Target: AmmeMemoRadiSam system protein B, from a marine sediment metagenome; the sequence may be one domain of it: MMEQDQSIASKLGEVLSQVLRGKNSLIIASTDFTHYQPKDIAERQDKKALTAILALSPGNLNHAVSRYRISMCGLGPVMAMLTAASLLGAKTARLLKYATSGDISGDYEAVVGYASVVVEK
Starting binder, a 66-residue minibinder and the first current lead: SDRRYYIIAPLDDARFRLRDLADPRRIPVSLDRPVWLEPGDEVVVLAPADPDDPDGPILVRIFRVR

Co-folded model of the target and the binder:
């Protein structure tokens, strides 16, 4: 179940690292974060996911998503990217921006969380 | 050269629309330091095949900048 999903993402990340080794590359993992929760709840639980991402830890991310029931649509993509990045020598991650849909829609009781993160060697 | 970038971006971010990946000079990597891709660079896009099924397949698209 959760271990098997992380295993699939880990295997994809390993394959990507092998394909991309020795090449210049850009990997984009696309995801939205929390879907349709009050803004304060979305920010609080998305912060848990982002903490794991900034720690470069697919395992911590998988755990946080499960524990806090974060409706993150691209969990697999992100775990695969983090695995590949680590195998290719990435050392740091920075949160560039986090925002919710509330500031645009005016609906703060049902927001979607959005984030941009860069991972670097 | 050893240019490797790894990013997370929203699904519906206009800066990462897949159709723009066909023109490598138009890939708008929105970092706090702009990144220009060069011929021979590899671009991999990972996304949920179905955003409503996060346990479902991972969509993988690989492009080489020409």
């Amino acid at each position: 179940m959760m271990e098997q999903d992380q295993s699939i993402a880990s295997k994809l990340g390993e394959v990507l690292s092998q394909v991309l080794r020795g090449k210049n590359s850009l990997i984009i993992a696309s995801t939205d974060f929390t879907h349709y929760q009050p803004k304060d709840i979305a920010e609080r639980q998305d912060k848990k996911a982002l903490t794991a991402i900034l720690a470069l830890s697919p395992g911590n991310l998988n755990h946080a998503v499960s524990r806090y029931r974060i409706s993150m649509c691209g969990l697999g993509p992100v775990m695969a990217m983090l695995t590949a990045a680590s195998l290719l020598g990435a050392k740091t991650a920075r949160l560039l921006k986090y925002a919710t849909s509330g500031d645009i829609s005016g609906d703060y009781e049902a927001v979607v969380g959005y984030a941009s993160v860069v991972v670097e060697k | 050269s050893d240019r490797r970038y790894y990013i997370i971006a929203p699904l519906d971010d206009a800066r990462f629309r897949l159709r723009d990946l066909a023109d490598p000079r138009r890939i708008p990597v929105s970092l706090d330091r702009p990144v220009w891709l060069e011929p021979g660079d590899e671009v991999v896009v990972l996304a949920p095949a179905d955003p409503d099924d996060p346990d479902g397949p991972i969509l993988v698209r690989i492009f080489r900048v020409r």
Every structure and every binding effect described here was computed by a model, and none should be read as an experimental finding.

The first design carried a single edit, Ile8 to Arg, in the binder's first strand. It was less likely to bind than the current lead, by the model, and was dropped. Ile8 had packed on the target's Ile53, Val78, Met81 and Val117, with backbone-to-backbone hydrogen bonding to Val117. Arg8 kept none of this, pairing instead with the backbone of Ala29 as the whole pose shifted. A charged side chain probably suits such a greasy pocket poorly.

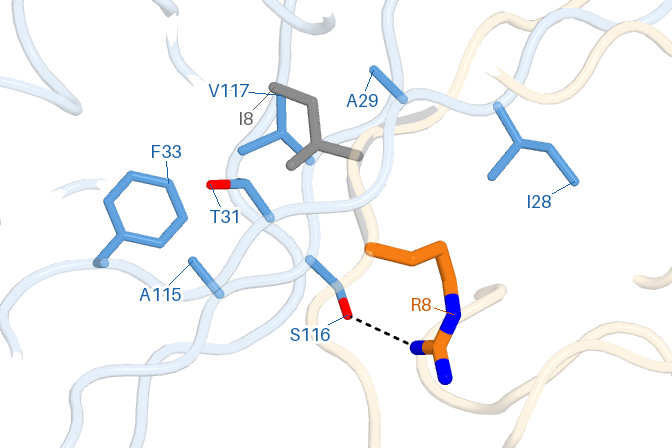
Close-up of Ile8 to Arg, with the old side chain in gray, the new one in orange and target residues in blue, among them Ala29, Phe33 and Val117. Dashes in these pictures mark polar contacts in a single prediction; the description keeps to bonds found in a majority of the models.

The next design tested Leu46 to Tyr, in the binder's second strand. Computed binding went down by a wide margin, so the lead stood. Leu46 had packed on the target's Leu16, Ile27, Pro77 and Met81, while its backbone paired with Ile28 and Ser30. With Tyr46 the model settled on no pose it trusted, leaving no new contacts to read. The larger, partly polar ring was perhaps hard to fit where leucine had sat.

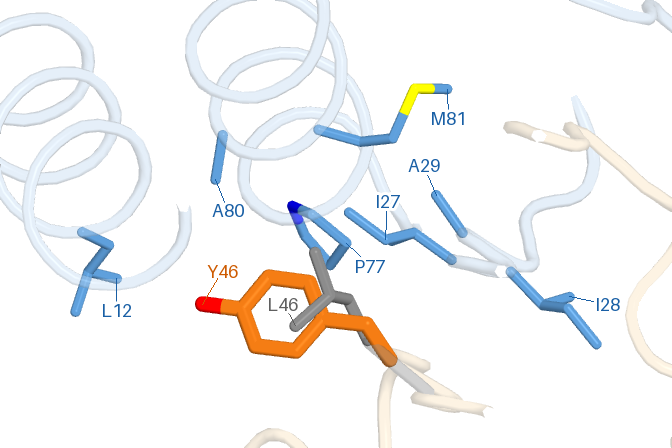
Close-up of Leu46 to Tyr, drawn with the target's Leu12, Ile27, Pro77 and Met81.

Another design changed the same residue, Leu46 to Trp. It too was far inferior by the score and was set aside. The starting contacts were the same: a greasy side chain against Leu16, Ile27, Pro77 and Met81 of the target, on a strand paired with Ile28 and Ser30. Again no reliable pose emerged. Tryptophan is much bulkier than leucine, so crowding is a reasonable guess, though no contacts were available to confirm it.

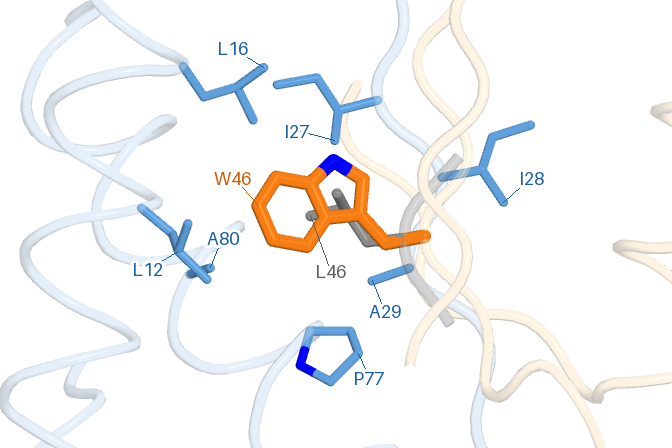
Close-up of Leu46 to Trp, drawn with the target's Leu16, Ile27, Pro77 and Ala80.

Three edits came together in the following design: Arg4 to Val, Ile8 to Phe and Arg33 to Pro. Predicted binding was weaker than the lead's, and none of them was kept. Phe8 still packed on the target's Ile53, Val78, Met81 and Val117, and added Ala29, but its backbone pairing with Val117 was gone. Val4 made only slight contact, where Arg4's side chain had hydrogen-bonded to the backbone of Lys23 and packed on Leu88. Pro33 could not replace Arg33's salt bridge with Glu120. Losing those polar contacts may have contributed, but the edits cannot be separated.

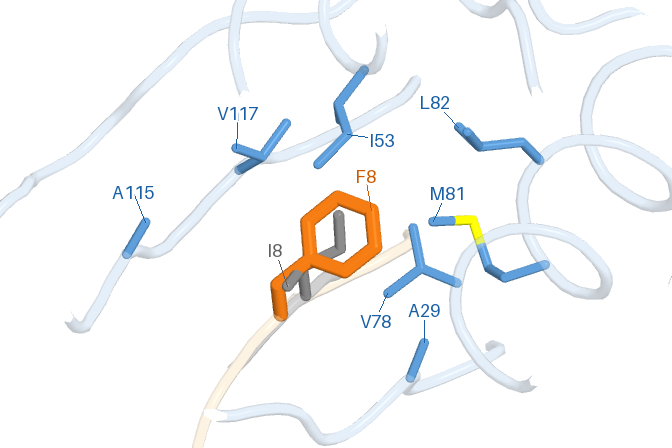
Close-up of Ile8 to Phe, drawn with the target's Ile53, Val78, Met81 and Val117.

The next design combined Leu37 to Phe, Val43 to Glu and Leu46 to Phe. By the model it was much less likely to bind, and the lead was unchanged. Leu37, in a loop, and Val43, in the second strand, had both packed on the target's Leu26; Leu46 had its usual greasy contacts with Leu16, Ile27, Pro77 and Met81. No dependable pose was found for the variant. A charged Glu43 facing Leu26 looks unfavorable, as does a bulkier residue 46, but neither can be singled out.

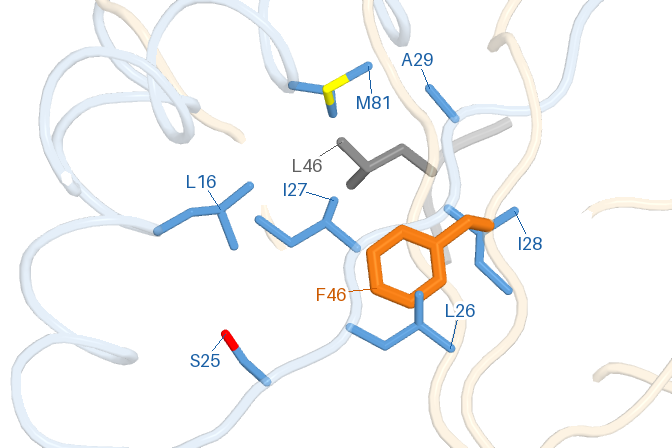
Close-up of Leu46 to Phe, the variant laid onto the earlier design's pose, with the target's Leu16, Ile27 and Met81 drawn.

Arg3 to Leu, Asp41 to Thr and Glu42 to Gln were then tried together. Computed binding was essentially unchanged, and the lead stayed as it was. Leu3 lost Arg3's backbone hydrogen bonds to the target's Asn24 and Ser25. Thr41 gained packing on those same two residues. Gln42, being neutral, gave up Glu42's salt bridge with Lys23 but packed on Leu20 and kept its backbone pairing with Asn24 and Leu26. Gains and losses may simply have offset each other.

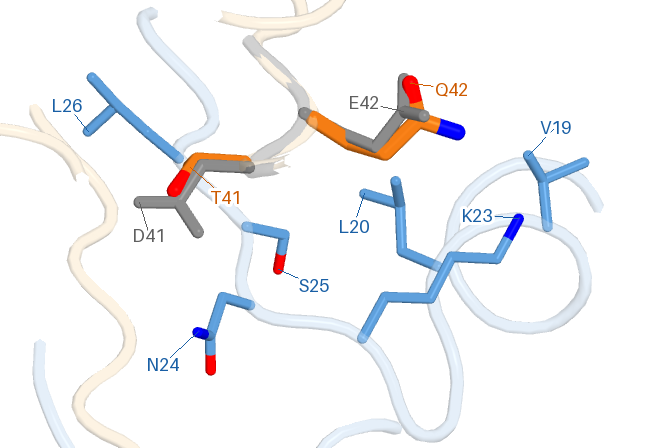
Close-up of Glu42 to Gln and Asp41 to Thr, drawn with the target's Leu20, Lys23, Asn24 and Ser25.

A further design joined Ser1 to His, Leu11 to Pro and Leu46 to Ile. It was inferior by the score, so all three edits were discarded. Ile46 reproduced every listed contact of Leu46, and residue 1 had little contact either way. The clearer change was at position 11, at the start of the helix: Leu11 had packed on the target's Ser30, Thr31 and Cys73, with a backbone hydrogen bond to Asp32, whereas Pro11 packed only on Thr31 and Asp32. That reduced contact may have mattered, alongside backbone pairings with Ser25 lost from residues 3 and 5.

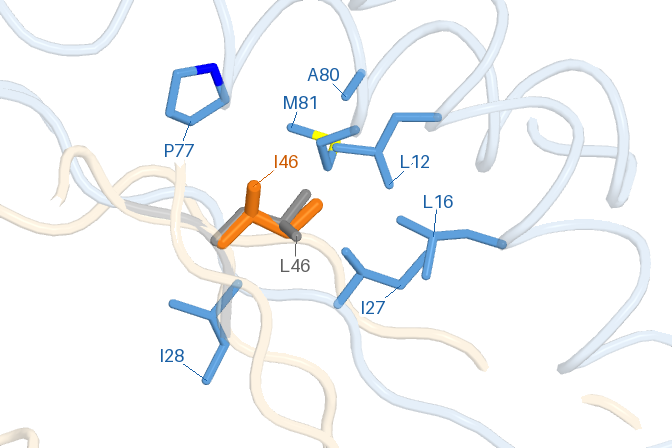
Close-up of Leu46 to Ile, drawn with the target's Leu16, Ile27, Pro77 and Met81.

Ile8 to Asn, Val43 to Trp and Pro48 to Val made up the next design. Predicted binding was far weaker, and the lead held. Before the edits, Ile8 filled the pocket around the target's Ile53, Val78, Met81 and Val117, Val43 lay on Leu26, and Pro48 touched Cys73 and Gly74. Afterward the model gave no trustworthy pose. Polar asparagine is an unlikely match for the pocket, but the other two edits may share the blame.

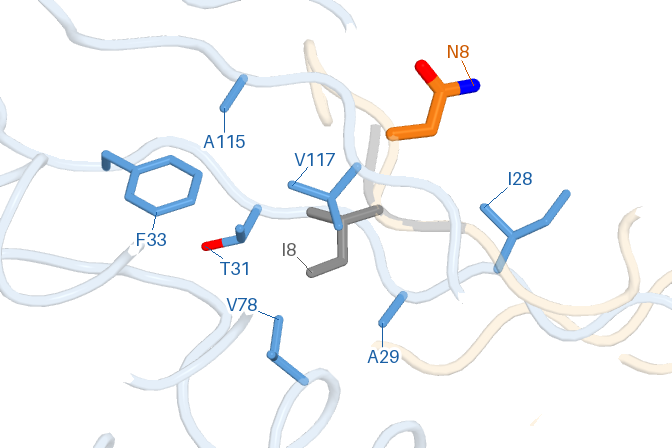
Close-up of Ile8 to Asn, drawn with the target's Ala29, Phe33, Val78 and Val117.

In the following design, Ile7 became His, Asp32 became Ser and Asp41 became Glu. The model rated it less likely to bind than the lead, which was retained. Ile7, in the first strand, had packed on the target's Leu26 and Val118; His7 kept Val118 and the backbone pairing with Ile27 and Ala29, but lost Leu26. Ser32 made no steady contact, while Glu41 packed on Asn24. Arg3 also lost its hydrogen bonds to Asn24 and Ser25. Histidine's greater polarity may explain the poorer fit against Leu26.

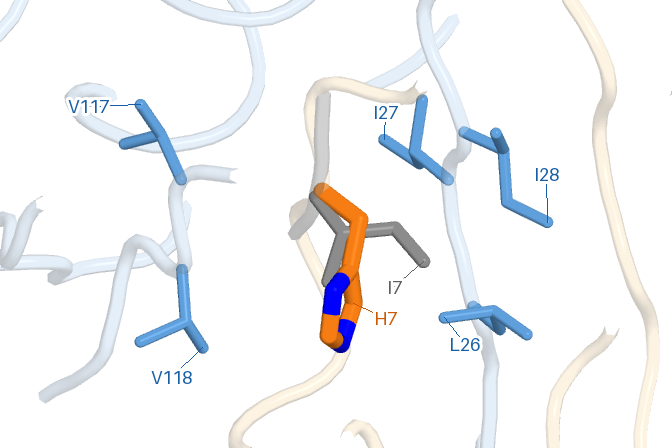
Close-up of Ile7 to His, drawn with the target's Leu26, Ile27 and Val118.

Tyr5 to Phe, Asp32 to Trp and Val43 to Phe followed as a set. Computed binding went down, and the lead did not change. Phe5 packed on the target's Val118 and Glu120 but lost Tyr5's backbone pairing with Ser25 and Ile27. Trp32 gained Leu26 and Ile28, and Phe43 still covered Leu26. Meanwhile Arg33's salt bridge with Glu120 disappeared. The added aromatic contact perhaps did not repay the lost pairing and charge contact.

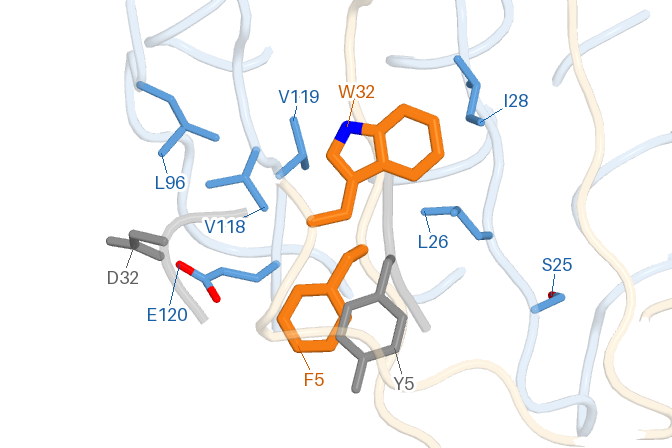
Close-up of Tyr5 to Phe and Asp32 to Trp, drawn with the target's Leu26, Ile28, Val118 and Glu120.

Pro48 to Trp was tested alone, near the end of the second strand. The design was far inferior to the lead by the score and went no further. Pro48 had rested on the target's Cys73 and Gly74. No confident placement was found for Trp48, so its contacts cannot be compared; the much larger side chain may have had too little room.

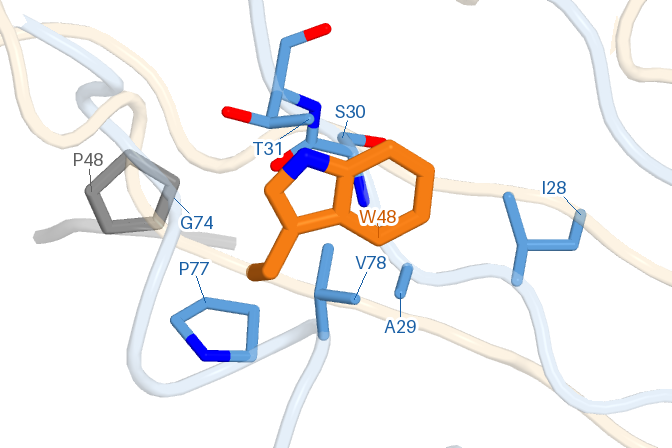
Close-up of Pro48 to Trp, the variant laid onto the earlier design's pose, with the target's Ser30, Gly74 and Pro77 drawn.

The next set was Ala9 to Phe, Asp41 to Asn and Leu46 to Val. It came out with weaker predicted binding, leaving the lead in place. Phe9 kept Ala9's backbone pairing with the target's Ala29 and Thr31 but added no packing. Asn41 packed on Asn24. Val46 retained its backbone pairing with Ile28 and Ser30, yet touched only Pro77, losing Leu16, Ile27 and Met81. Valine's shorter side chain probably accounts for that lost packing, though not necessarily for the whole result.

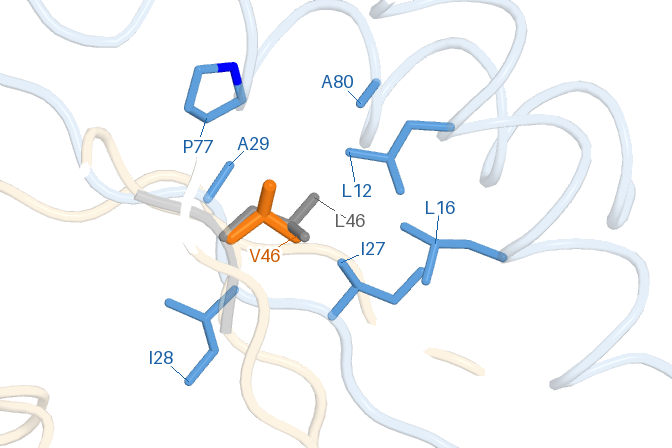
Close-up of Leu46 to Val, drawn with the target's Leu16, Ile27, Pro77 and Ala80.

A single edit came next, Asp2 to Ala, in the loop before the first strand. The model made this design more likely to bind, and it became the current lead, carrying Ala2 forward. Asp2 had made only faint contact with the target's Asn24 and Lys121; Ala2 packed on Lys23. That small contact is a thin explanation for the gain, and the cause remains unclear.

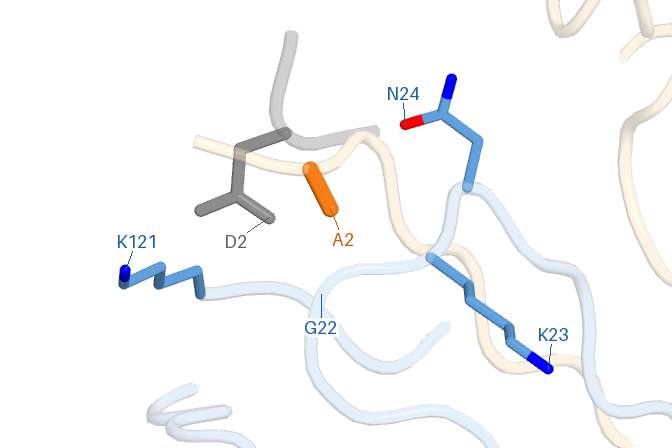
Close-up of Asp2 to Ala, drawn with the target's Lys23, Asn24 and Lys121.

On this new lead, Arg3 to Thr, Ile8 to Leu and Gly56 to Val were combined. The result was far weaker predicted binding, and the lead stayed. Thr3 did well on paper: its side chain hydrogen-bonded to the backbone of the target's Lys23 and to Ser25, and it packed on Ser25, Ile27 and Leu88. Residue 56 had no steady contact before or after. Leu8, however, left the pocket, which in this lead also included Phe33, and packed on Ile28 instead. Losing the pocket is a likely contributor; leucine is as greasy as isoleucine but differently shaped.

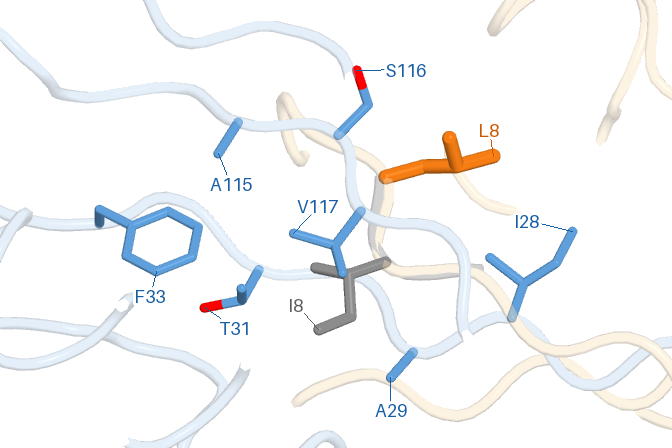
Close-up of Ile8 to Leu, drawn with the target's Ile28, Ala29, Phe33 and Val117.

Arg4 to Ile, Ile8 to Met and Leu46 to Ile were tried next. By the score this design was much inferior, and the lead was kept. Ile4 gained packing on the target's Met81, Ala85 and Val119 while holding Leu88, and Ile46 matched Leu46's contacts. Met8 moved from the pocket to Tyr114 and Ala115, and the pose shifted. Arg3 lost its contacts with Asn24. The displaced residue 8 may have been costly, but the combination hides its share.

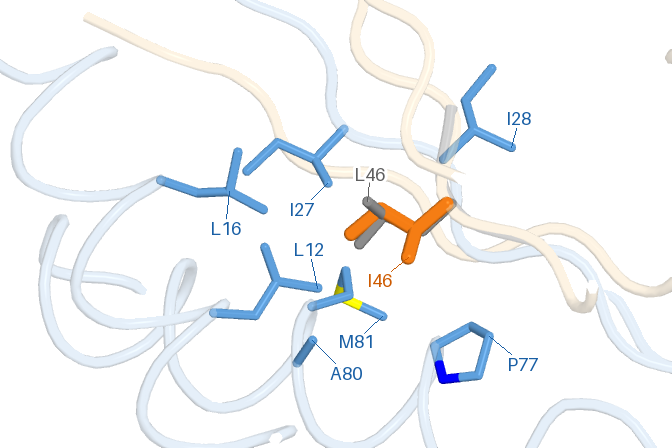
Close-up of Leu46 to Ile, drawn with the target's Leu16, Ile27, Pro77 and Met81.

Another triple edit changed Arg3 to Ser, Ile8 to Asn and Pro48 to Lys. It was less likely to bind than the lead, by the model, and was not adopted. Ser3's side chain hydrogen-bonded to the backbones of the target's Lys23 and Ser25. Asn8 lost all the pocket packing and paired with the backbones of Ala29 and Thr31 in a shifted pose. Lys48 had only glancing contact with Cys73, Gly74 and Pro77. A polar residue 8 again seems a poor match for greasy surroundings.

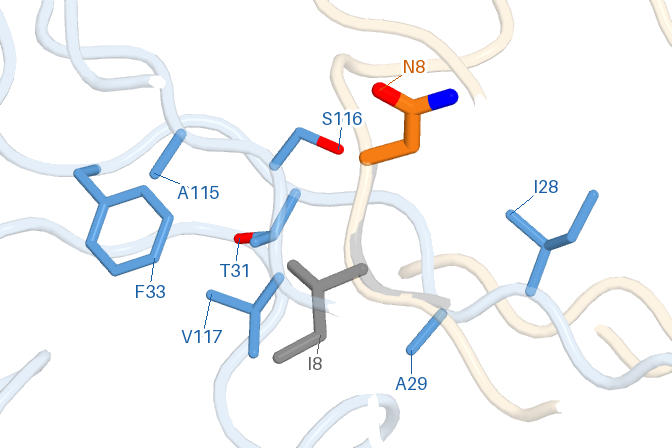
Close-up of Ile8 to Asn, drawn with the target's Ala29, Thr31, Phe33 and Val117.

Ile8 to Tyr was then made on its own. Computed binding went down sharply, so Ile8 remained. It had packed on the target's Phe33, Ile53, Val78, Met81 and Val117; Tyr8 kept none of these, and its backbone paired with Ala29 and Thr31 instead. Arg3 and Tyr5 also lost backbone pairing with Ser25. Tyrosine's extra size and hydroxyl group may both have told against it.

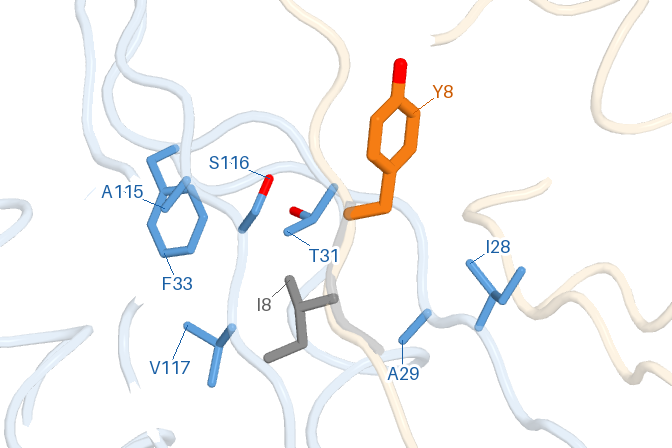
Close-up of Ile8 to Tyr, drawn with the target's Ala29, Thr31, Phe33 and Val117.

The next design combined Arg4 to His, Tyr5 to Arg and Glu42 to Leu. Its predicted binding was stronger, and it replaced the current lead with all three edits carried forward. His4 hydrogen-bonded through its side chain to the backbone of the target's Lys23, hydrogen-bonded to Ser25 and still packed on Leu88. Arg5 kept Tyr5's backbone pairing with Ser25 and Ile27 and added a salt bridge with Glu120. Leu42 packed on Leu20 and Lys23 with its strand pairing intact. Opposite charges at Arg5 and Glu120 offer a plausible reason, but the three edits were not tested apart.

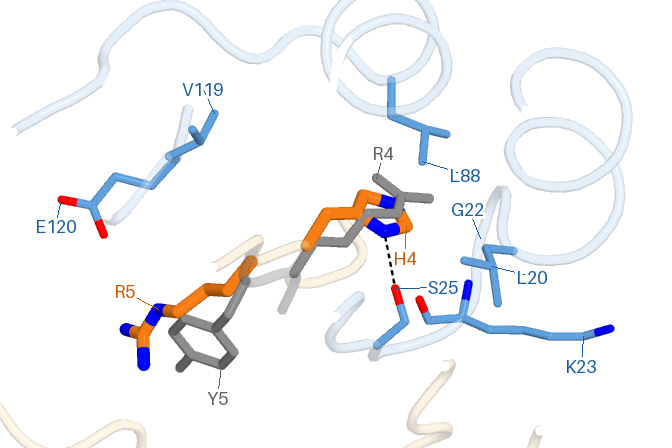
Close-up of Arg4 to His and Tyr5 to Arg, drawn with the target's Lys23, Ser25, Leu88 and Glu120.

That design was the overall best, with predicted binding far stronger than the starting binder's. It differed from the start by Asp2 to Ala, Arg4 to His, Tyr5 to Arg and Glu42 to Leu.
Final binder: SARHRYIIAPLDDARFRLRDLADPRRIPVSLDRPVWLEPGDLVVVLAPADPDDPDGPILVRIFRVR

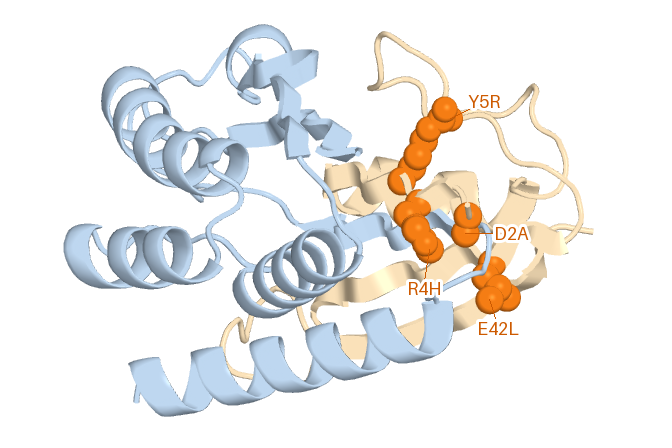
The whole final complex, with the target in pale blue, the binder in pale orange and the side chains that differ from the start as orange spheres.

Taken together, the predictions favor a binder whose first and second strands pair with the target's 25 to 31 stretch, with the first also pairing at Val117 and Val119. Position 8 carried much of the interface and favored isoleucine, which sat among Phe33, Ile53, Val78, Met81 and Val117. Arginine and tyrosine failed there alone; phenylalanine, leucine, methionine and asparagine appeared only in losing combinations.

Position 46 favored leucine against Leu16, Ile27, Pro77 and Met81. Tyrosine and tryptophan were strongly disfavored alone. Isoleucine kept the contacts but was never tested by itself, so its own effect is open, as is that of valine, which lost packing. At position 48, proline beside Cys73 and Gly74 was preferred to tryptophan; valine and lysine remain unresolved.

Along the edge, the model favored alanine at position 2. Histidine at 4, arginine at 5 and leucine at 42 were favored as a group, offering hydrogen bonds near Lys23 and Ser25, a positive charge toward Glu120, and greasy packing on Leu20. Arginine at 33 also reached Glu120 and seems worth keeping, although its loss was seen only alongside other changes. The main things to avoid are charge or extra bulk in the pocket at position 8, large aromatics at 46 and 48, and edits that gain a contact at the cost of strand pairing.